# Side-chain replacements in a minibinder against D-alanyl-D-alanine dipeptidase

The target is D-alanyl-D-alanine dipeptidase from Enterococcus faecium.

Target sequence: MEIGFTFLDEIVHGVRWDAKYATWDNFTGKPVDGYEVNRIVGTYELAESLLKAKELAATQGYGLLLWDGYRPKRAVNCFMQWAAQPENNLTKESYYPNIDRTEMISKGYVASKSSHSRGSAIDLTLYRLDTGELVPMGSRFDFMDERSHHAANGISCNEAQNRRRLRSIMENSGFEAYSLEWWHYVLRDEPYPNSYFDFPVK

Starting binder: RKLKPYEEYEHPREAYLEYKEYGSDEELADYVIDAIAEVFESNEAILEMLLLQLELLLESMEENGPTEDQIEQAQFIAKMIERVIERLAEEAQ

Predicted complex (target, then binder):
């Protein structure tokens, strides 16, 4: 692990996580290259701001569930190679029912680099502290569809309110939202704004 | 607002949408090729991948279509192939 990085669970005490790319439940259908353990890595600055976000969420009765943080460049390359393969329909219904596999690269659904590889991006959701249940957001993590945009029209009022709640928490904790993915945030003041890392999560 | 080079976009979806709205099809194709060149070893490898994608899409169109979206995508893949062939010709001098 590079100097300046940490497992987020070591700093953000009591946070929940499920590193989706270390599991079989992601759009590629298998564990992604570079994810060797189900833990999430990020910069210390990301961890500090996530702790603030967690505390703010807790005042409103919510906890944070993390899905991805630092993403090795080799994992991003794995997404590109996956997109270049013929459609096998293993995950299409769950993750991209309205997108042809040949559109993944050309329309920018996958890319050759990612903000996550800088170490200060986070994909997350809310859960209710009193029940432990995930808050409904209108689409699952990595659902590649207009439905996942912050401005989506096809979600319920409750789901839209929940997305706004997460966004308010994160923006008040030093993060900036990405308009096309309701779960994705990047630290405004990144320690490594021009560096893309390739060490494995292990 | 000026379109940015590939390396200055943080999000590839945003880059695609800006190039689609404010750029030409040729500029968009060049942007996409530049984006994938970091992963694929050569313009020959990019061409092979694009030819396979076009072949698979055309087969699907024969069996199940064509839809307007499939036609538009096939035309764009063909544009990318044209641009890659031009790059290969430039490499050969």
């Amino acid at each position: 692990m590079e100097i300046g990085f940490t497992f987020l669970d070591e700093i953000v005490h009591g946070v929940r996580w499920d590193a989706k790319y270390a599991t079989w439940d992601n759009f590629t259908g298998k564990p992604v290259d570079g994810y060797e353990v189900n833990r999430i890595v990020g910069t210390y600055e990301l961890a500090e701001s996530l702790l603030k976000a967690k505390e703010l969420a807790a005042t409103q009765g919510y906890g944070l569930l993390l899905w991805d943080g630092y993403r090795p460049k080799r994992a991003v390359n794995c997404f590109m190679q996956w997109a270049a393969q013929p459609e096998n329909n293993l995950t299409k219904e769950s993750y991209y029912p309205n997108i042809d596999r040949t559109e993944m690269i050309s329309k920018g659904y996958v890319a050759s680099k990612s903000s996550h590889s800088r170490g200060s991006a986070i994909d997350l959701t809310l859960y209710r502290l009193d029940t432990g249940e995930l808050v409904p957001m209108g689409s699952r993590f990595d659902f590649m569809d207009e439905r996942s945009h912050h401005a989506a029209n096809g979600i319920s009022c409750n789901e839209a309110q929940n997305r706004r709640r997460l966004r308010s928490i994160m923006e008040n904790s030093g993060f900036e939202a990405y308009s096309l993915e309701w779960w994705h945030y990047v630290l405004r003041d990144e320690p490594y704004p021009n560096s893309y890392f390739d060490f494995p999560v292990k | 607002r000026k379109l940015k080079p590939y390396e200055e976009y943080e999000h590839p979806r945003e880059a695609y949408l800006e190039y689609k709205e404010y750029g030409s099809d040729e500029e968009l194709a060049d942007y996409v090729i530049d984006a994938i060149a970091e992963v694929f070893e050569s313009n020959e490898a990019i061409l092979e991948m694009l030819l396979l994608q076009l072949e698979l899409l055309l087969e699907s169109m024969e069996e199940n279509g064509p839809t307007e979206d499939q036609i538009e995508q096939a035309q764009f893949i063909a544009k990318m192939i044209e641009r890659v062939i031009e790059r290969l010709a430039e490499e050969a001098q």

All structures and outcomes here come from computational prediction, not from measurement.

## Design 1

Q: With the starting binder as the reference, what does V32M+E38D do?

A: It ranks lower. In binder helix 2, Met32 keeps valine's contact with target Ser106 and adds Lys107. Asp38 forms a salt bridge with target Lys113, where Glu38 only grazed Ser112. These gains do not explain the decline.

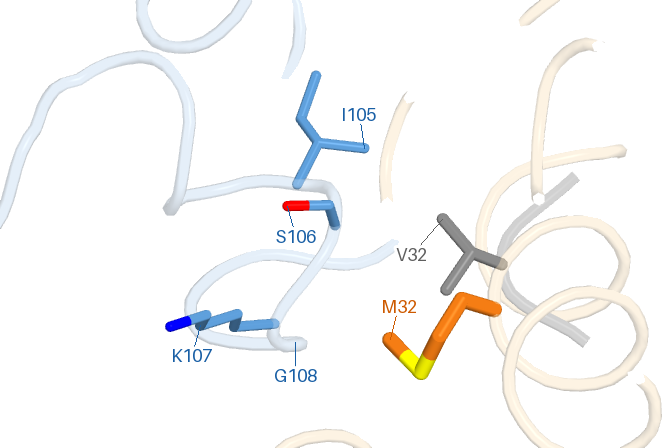
V32M beside target Ser106 and Lys107, with the old side chain gray, the new one orange and target residues blue. These views use one predicted model apiece and draw its polar contacts as dashes; some don't hold up in repeat predictions, and the text doesn't count them.

## Design 2

Q: How does H11S+Y16F+V39L+Q73N compare?

A: The modelled interface deteriorates. In the binder's opening loop, Ser11 hydrogen-bonds to target Tyr178 but lacks histidine's packing against His184, and binder Glu10 loses its salt bridge to target Arg118. The other replacements keep their partners, though none is tested alone.

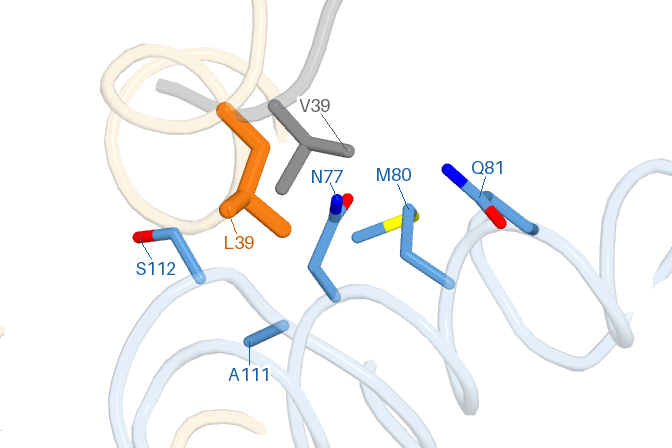
V39L among target Asn77, Met80 and Ser112.

## Design 3

Q: What follows from P12L+Y16M+E38T+I77L?

A: The design ranks far lower and cannot be placed reliably. In the reference, helix 1 rests Pro12 against target Gly108 and Ala111, and Tyr16 against target Lys107. Disturbing that fit may matter more than changing the marginal contacts of binder Glu38 and Ile77.

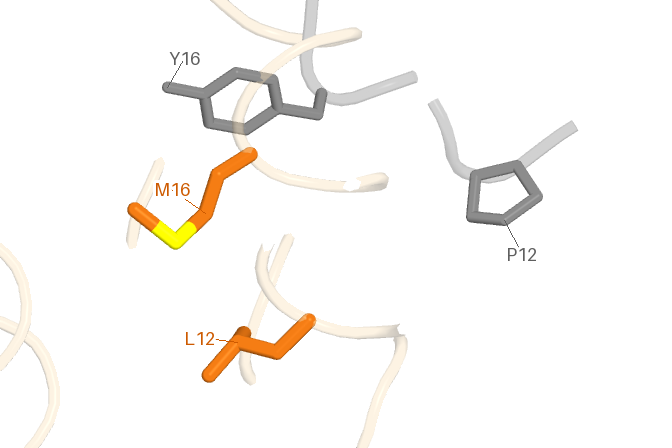
P12L and Y16M, with the old binder overlaid on the new pose.

## Design 4

Q: And H11S+E21K+V32M+K79Y?

A: This set is predicted to be deleterious. Binder Ser11 again gives up target His184, while Met32 only skims the target stretch where valine met Ser106. Binder positions 21 and 79 make no lasting target contact, so the other two are likelier causes.

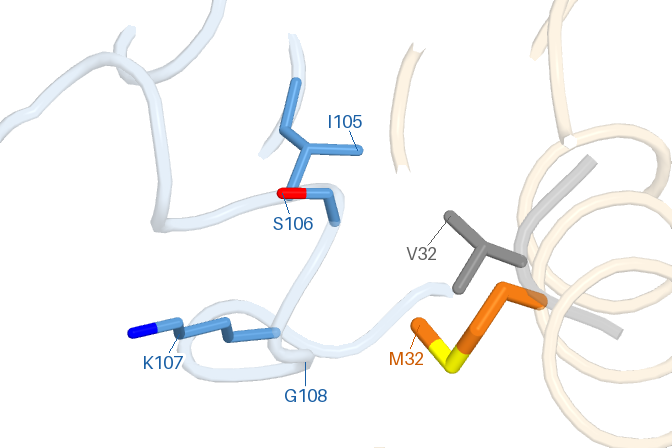
V32M alongside target Ile105 through Gly108.

## Design 5

Q: Where does Y22N+V32I rank?

A: Lower. Binder Ile32 adds target Ile105 to the existing Ser106 contact, and binder position 22 stays outside the interface. The contacts offer no clear reason.

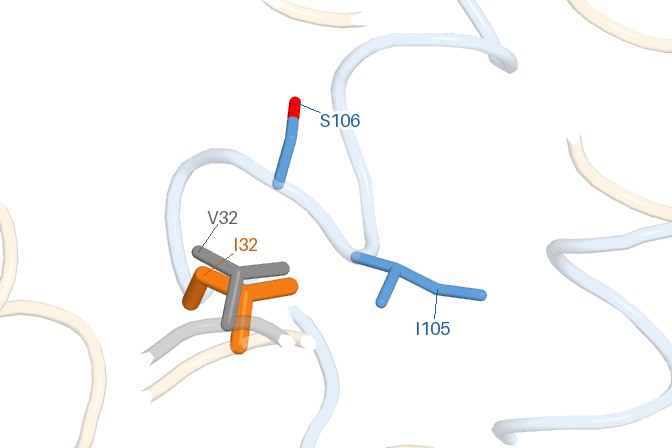
V32I with target Ile105 and Ser106.

## Design 6

Q: What does L52F+Q73N do?

A: The modelled interface improves, and this becomes the reference. In helix 3, Phe52 reaches target Pro86, which leucine did not. In helix 4, the shorter Asn73 still hydrogen-bonds to target Thr102 and Ser106. Aromatic rings stack well against proline, a plausible explanation, although the two replacements are not separated.

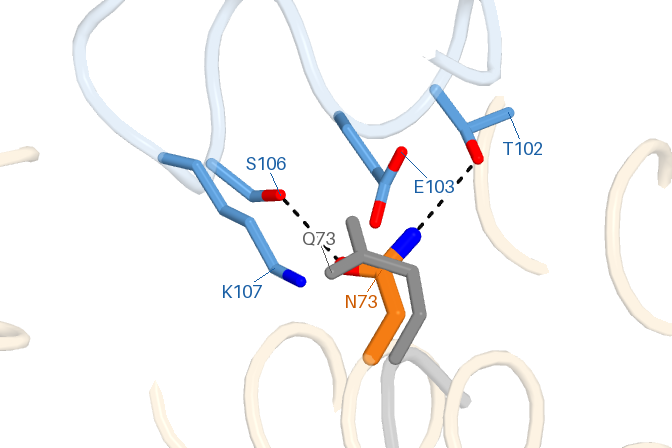
Q73N near target Thr102, Glu103 and Ser106.

## Design 7

Q: How does Y6W+E10Y+V32H+V39W fare?

A: It is predicted to be strongly deleterious, leaving the binder's placement uncertain. Tyr10 lacks the charge that paired Glu10 with target Arg118. Both binder valines lay against the target, Val39 among Asn77, Met80 and Ser112, and large rings may not fit there.

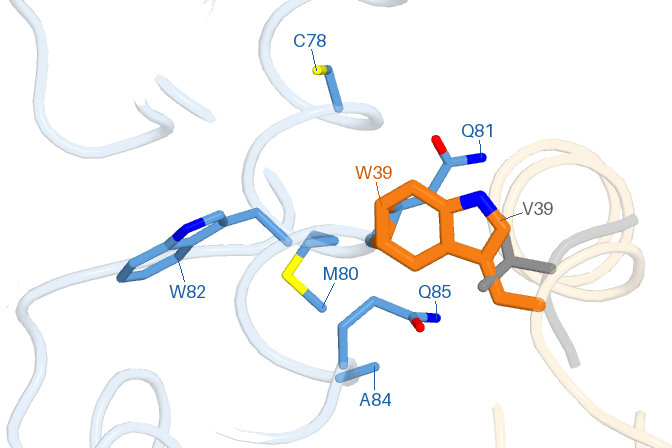
V39W near target Met80, Gln81 and Trp82, with the old binder overlaid on the new pose.

## Design 8

Q: What about Y6P+M49V+S60K+D69S?

A: It ranks far higher and becomes the reference. Lys60 in helix 3 forms a salt bridge with target Asp100, where serine had no stable partner. Binder Pro6 gives up target Ser112 and Lys113, Val49 eases away from target Ile105, and Ser69 makes only glancing contact. The new charge pair is the most visible explanation, but the gain belongs to the set.

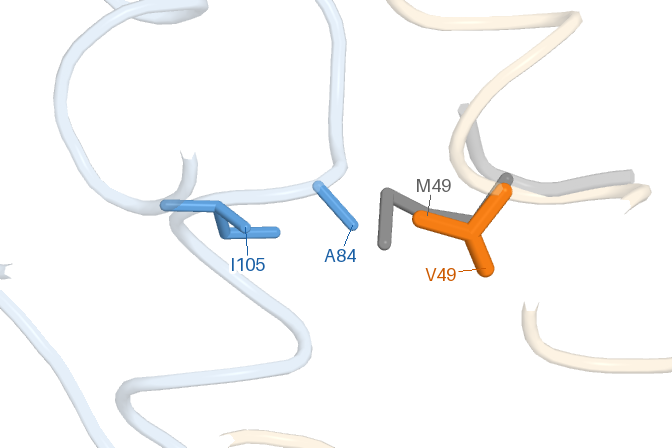
M49V beside target Ala84 and Ile105.

## Design 9

Q: What is the effect of H11S+R13S+V32M+A35F?

A: The modelled interface deteriorates. Binder Ser13 keeps a backbone bond to target Gly108 but loses arginine's bonds to Lys107 and Tyr109, along with its packing against that tyrosine. Binder Phe35 gains target Met80 as binder Ile36 and Phe40 lose it, suggesting that the ring displaces its neighbours.

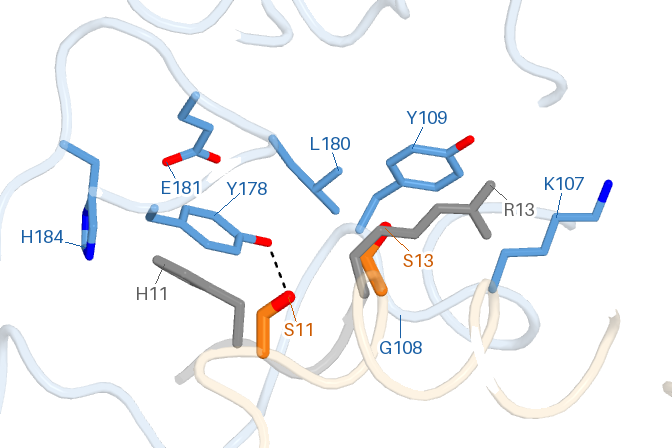
R13S and H11S with target Tyr109, Tyr178 and His184.

## Design 10

Q: Where does V39F+L56F+N73Y+M80Y rank?

A: Far lower, with no dependable pose. All four binder positions already touched the target: Val39 around Asn77, Leu56 at Pro86, and Asn73 and the binder's own Met80 at Ser106. Adding rings at occupied sites probably crowds the interface.

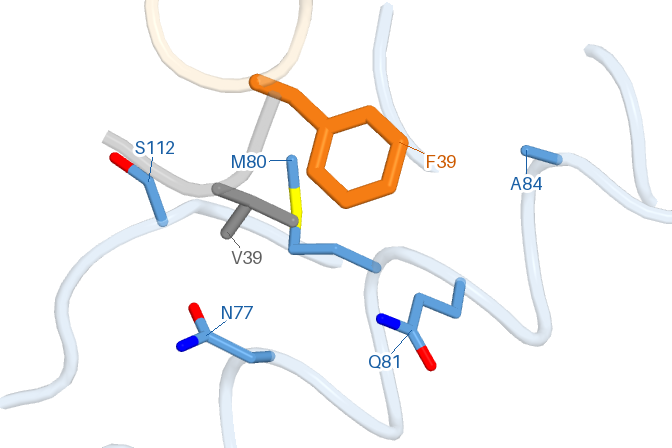
V39F among target Asn77, Met80 and Ser112.

## Design 11

Q: What comes of P12S+R13H+V32M+E38D?

A: It is predicted to be neutral, and the reference stays. Binder His13 preserves arginine's bonds to target Lys107, Gly108 and Tyr109, which suggests that a polar ring can do a job serine could not. Binder Ser12 and Met32 shift their contacts toward target Gly108, while Asp38 loses glutamate's salt bridge to target Lys73.

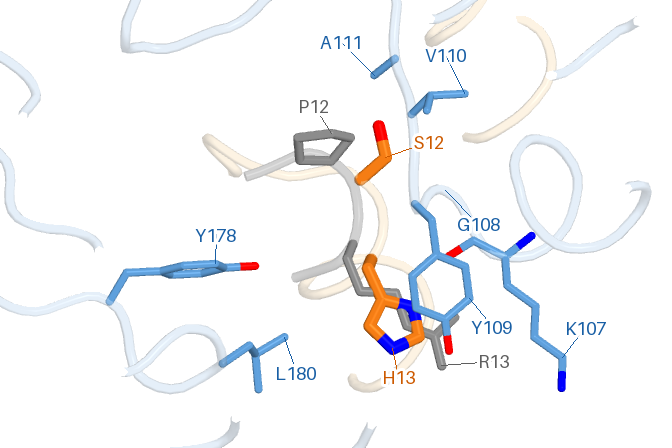
R13H and P12S along target Lys107 through Ala111.

## Design 12

Q: How does A35Q+E38D compare?

A: The ranking hardly moves, so neither replacement is kept. Where binder Ala35 bonded to target Ser112 through its backbone, Gln35 uses its side-chain amide. Binder Asp38 trades target Lys73 for Ser112, and Glu10 loses its bonds to target Ser115 and His184. Gains and losses may cancel.

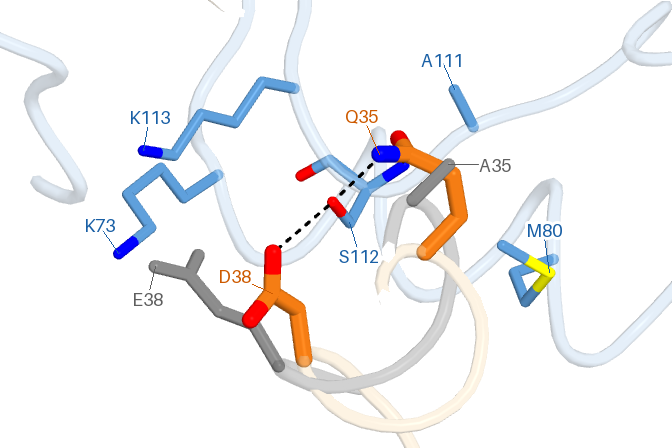
A35Q and E38D near target Lys73, Ala111 and Ser112.

## Design 13

Q: And H11G+A35Q?

A: This pair is predicted to be beneficial and joins the reference. Binder Gln35 again bonds to the backbone and side chain of target Ser112. Gly11 surrenders histidine's contacts with target Tyr178 and His184, so these appear dispensable, and their loss alone is unlikely to explain the Ser11 designs. Glycine's flexibility may help the loop settle.

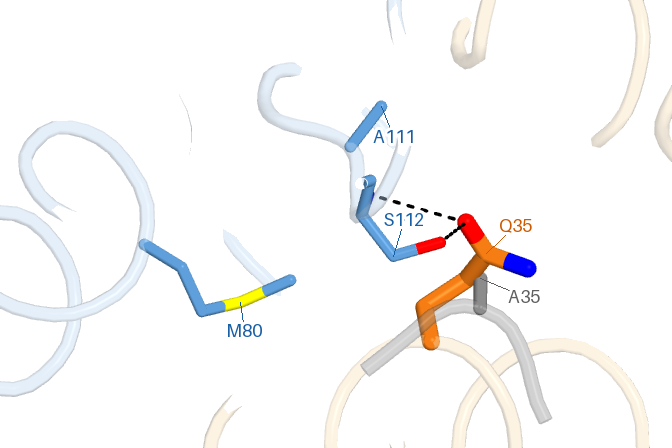
A35Q with target Met80, Ala111 and Ser112.

## Design 14

Q: What does P12S+S69D+N73H+F76Q do?

A: It ranks lower. Binder Ser12 gains hydrogen bonds to the target backbone, but in helix 4, Gln76 loses phenylalanine's packing against target Ser106, and His73 touches target Thr102 without asparagine's hydrogen bond. Binder Gln53 also lets go of target Ala84 and Thr102. Helices 3 and 4 may sit less well.

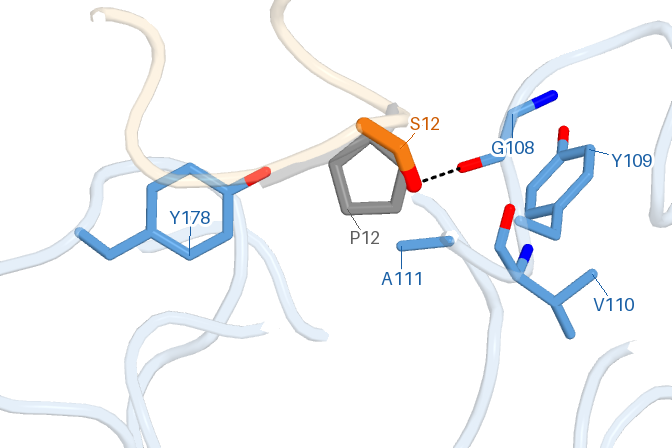
P12S beside target Gly108, Val110 and Ala111.

## Design 15

Q: How does E10T+V32W+V39H+Q53L fare?

A: The modelled interface deteriorates sharply, and no trustworthy pose emerges. Binder Glu10 had bonded to target Ser115 and His184, and Gln53 to the backbone of target Ala84. Threonine is shorter and leucine's side chain cannot hydrogen-bond, while rings replacing both valines may add crowding.

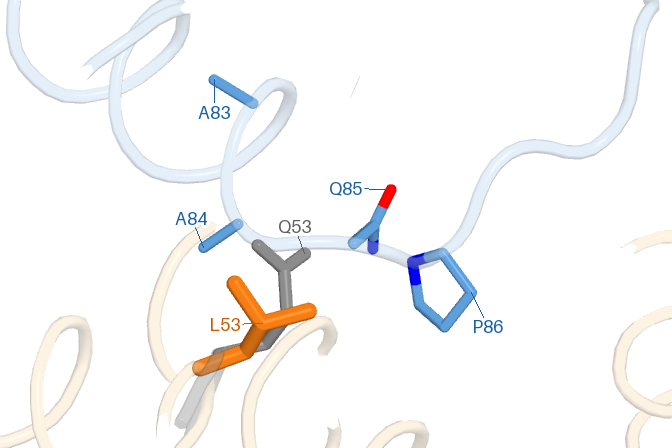
Q53L near target Ala84 and Pro86, with the old binder overlaid on the new pose.

## Design 16

Q: What follows from N73Y+F76N?

A: The pair is predicted to be strongly deleterious. Binder Tyr73 still bonds to target Thr102 and Ser106, but Asn76 loses the contact Phe76 made with that serine. As in design 14, a ring arrives at 73 while one leaves 76, and either could be responsible.

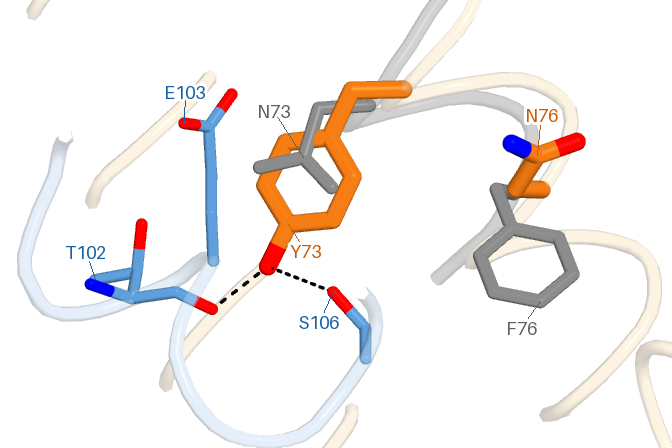
N73Y and F76N with target Thr102, Glu103 and Ser106.

## Design 17

Q: Where does P12S+E68P rank?

A: About level, leaving the reference unchanged. Binder Ser12 keeps proline's packing against target Gly108 and Ala111 and bonds to the backbone of Gly108 and Val110. Binder position 68 has no stable target contact either way. Serine thus seems tolerated, pointing to the helix 4 replacements as the trouble in design 14.

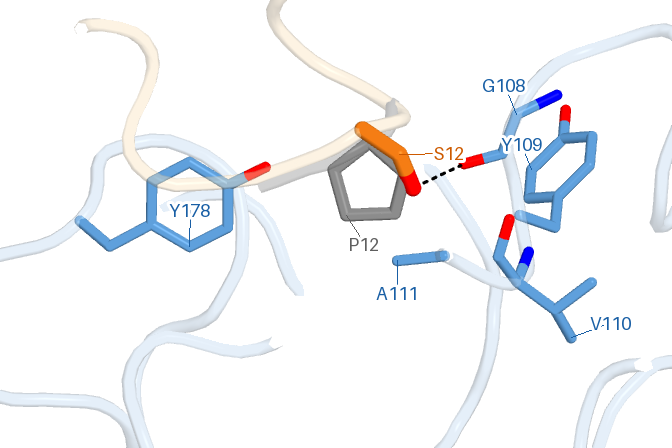
P12S along target Gly108 through Ala111.

## Design 18

Q: What is the effect of P5S+G11D+V32M+Q75E?

A: The design ranks lower. Binder Asp11 bonds to target Tyr178, but neighbouring Glu10 leaves target Tyr178 and His184 for Arg118, perhaps because adjacent acids repel. Binder Met32 exchanges target Ile105 and Ser106 for Gly108. Binder positions 5 and 75 remain off the interface.

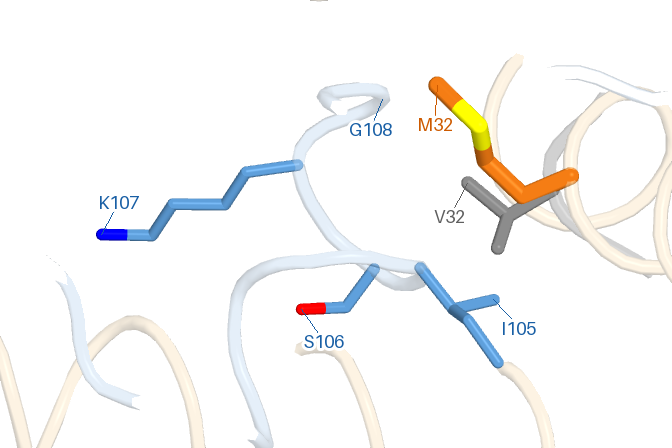
V32M near target Ile105, Ser106 and Gly108.

## Design 19

Q: What about E10L+P12V?

A: The modelled interface deteriorates. Binder Leu10 still touches target Tyr178 but cannot make glutamate's hydrogen bonds to Ser115 and His184, and Val12 loses proline's contact with target Val110. The polar site around binder position 10 probably suits a carboxylate better.

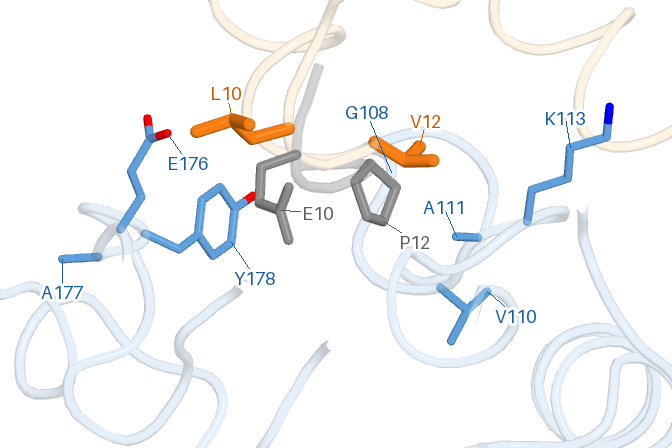
P12V and E10L with target Gly108, Ala111 and Tyr178.

## What the predictions favor

The best overall is design 13, which ranks far above the start and carries Y6P+H11G+A35Q+M49V+L52F+S60K+D69S+Q73N.

Final binder: RKLKPPEEYEGPREAYLEYKEYGSDEELADYVIDQIAEVFESNEAILEVLLFQLELLLEKMEENGPTESQIENAQFIAKMIERVIERLAEEAQ

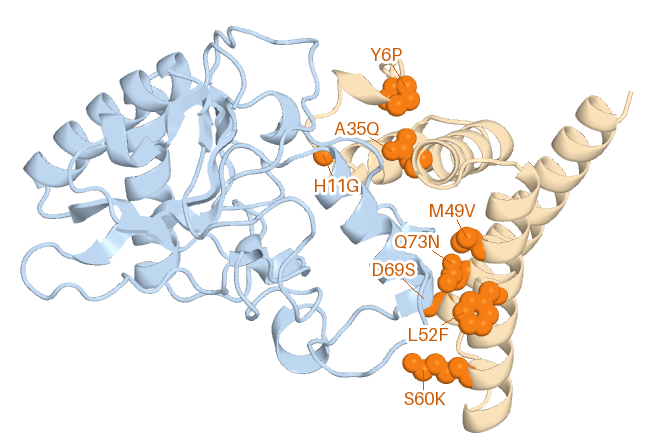
The final complex, with the target pale blue, the binder pale orange and side chains that differ from the start as orange spheres.

The predictions favor polar side chains matched to particular target groups: binder Glu10 with target Ser115 and His184, Arg13 or histidine with target Lys107 through Tyr109, and Lys60 with target Asp100. Amides suit binder position 35 at target Ser112, position 53 at the backbone of Ala84, and position 73 at Thr102 and Ser106.

For packing, they favor compact binder valines at 32 and 39, facing target Ile105 and Met80 respectively, with Phe52 and Leu56 against target Pro86, and Phe76 against target Ser106. Small residues suit the entry to helix 1: glycine at 11, and proline or serine at 12.

Because the replacements come in groups, these individual preferences remain inferences. With that caution, the predictions argue against rings at binder positions 32, 39 and 73, against larger aliphatic residues at 12, and against giving up the carboxylate at 10 or the aromatic ring at 76.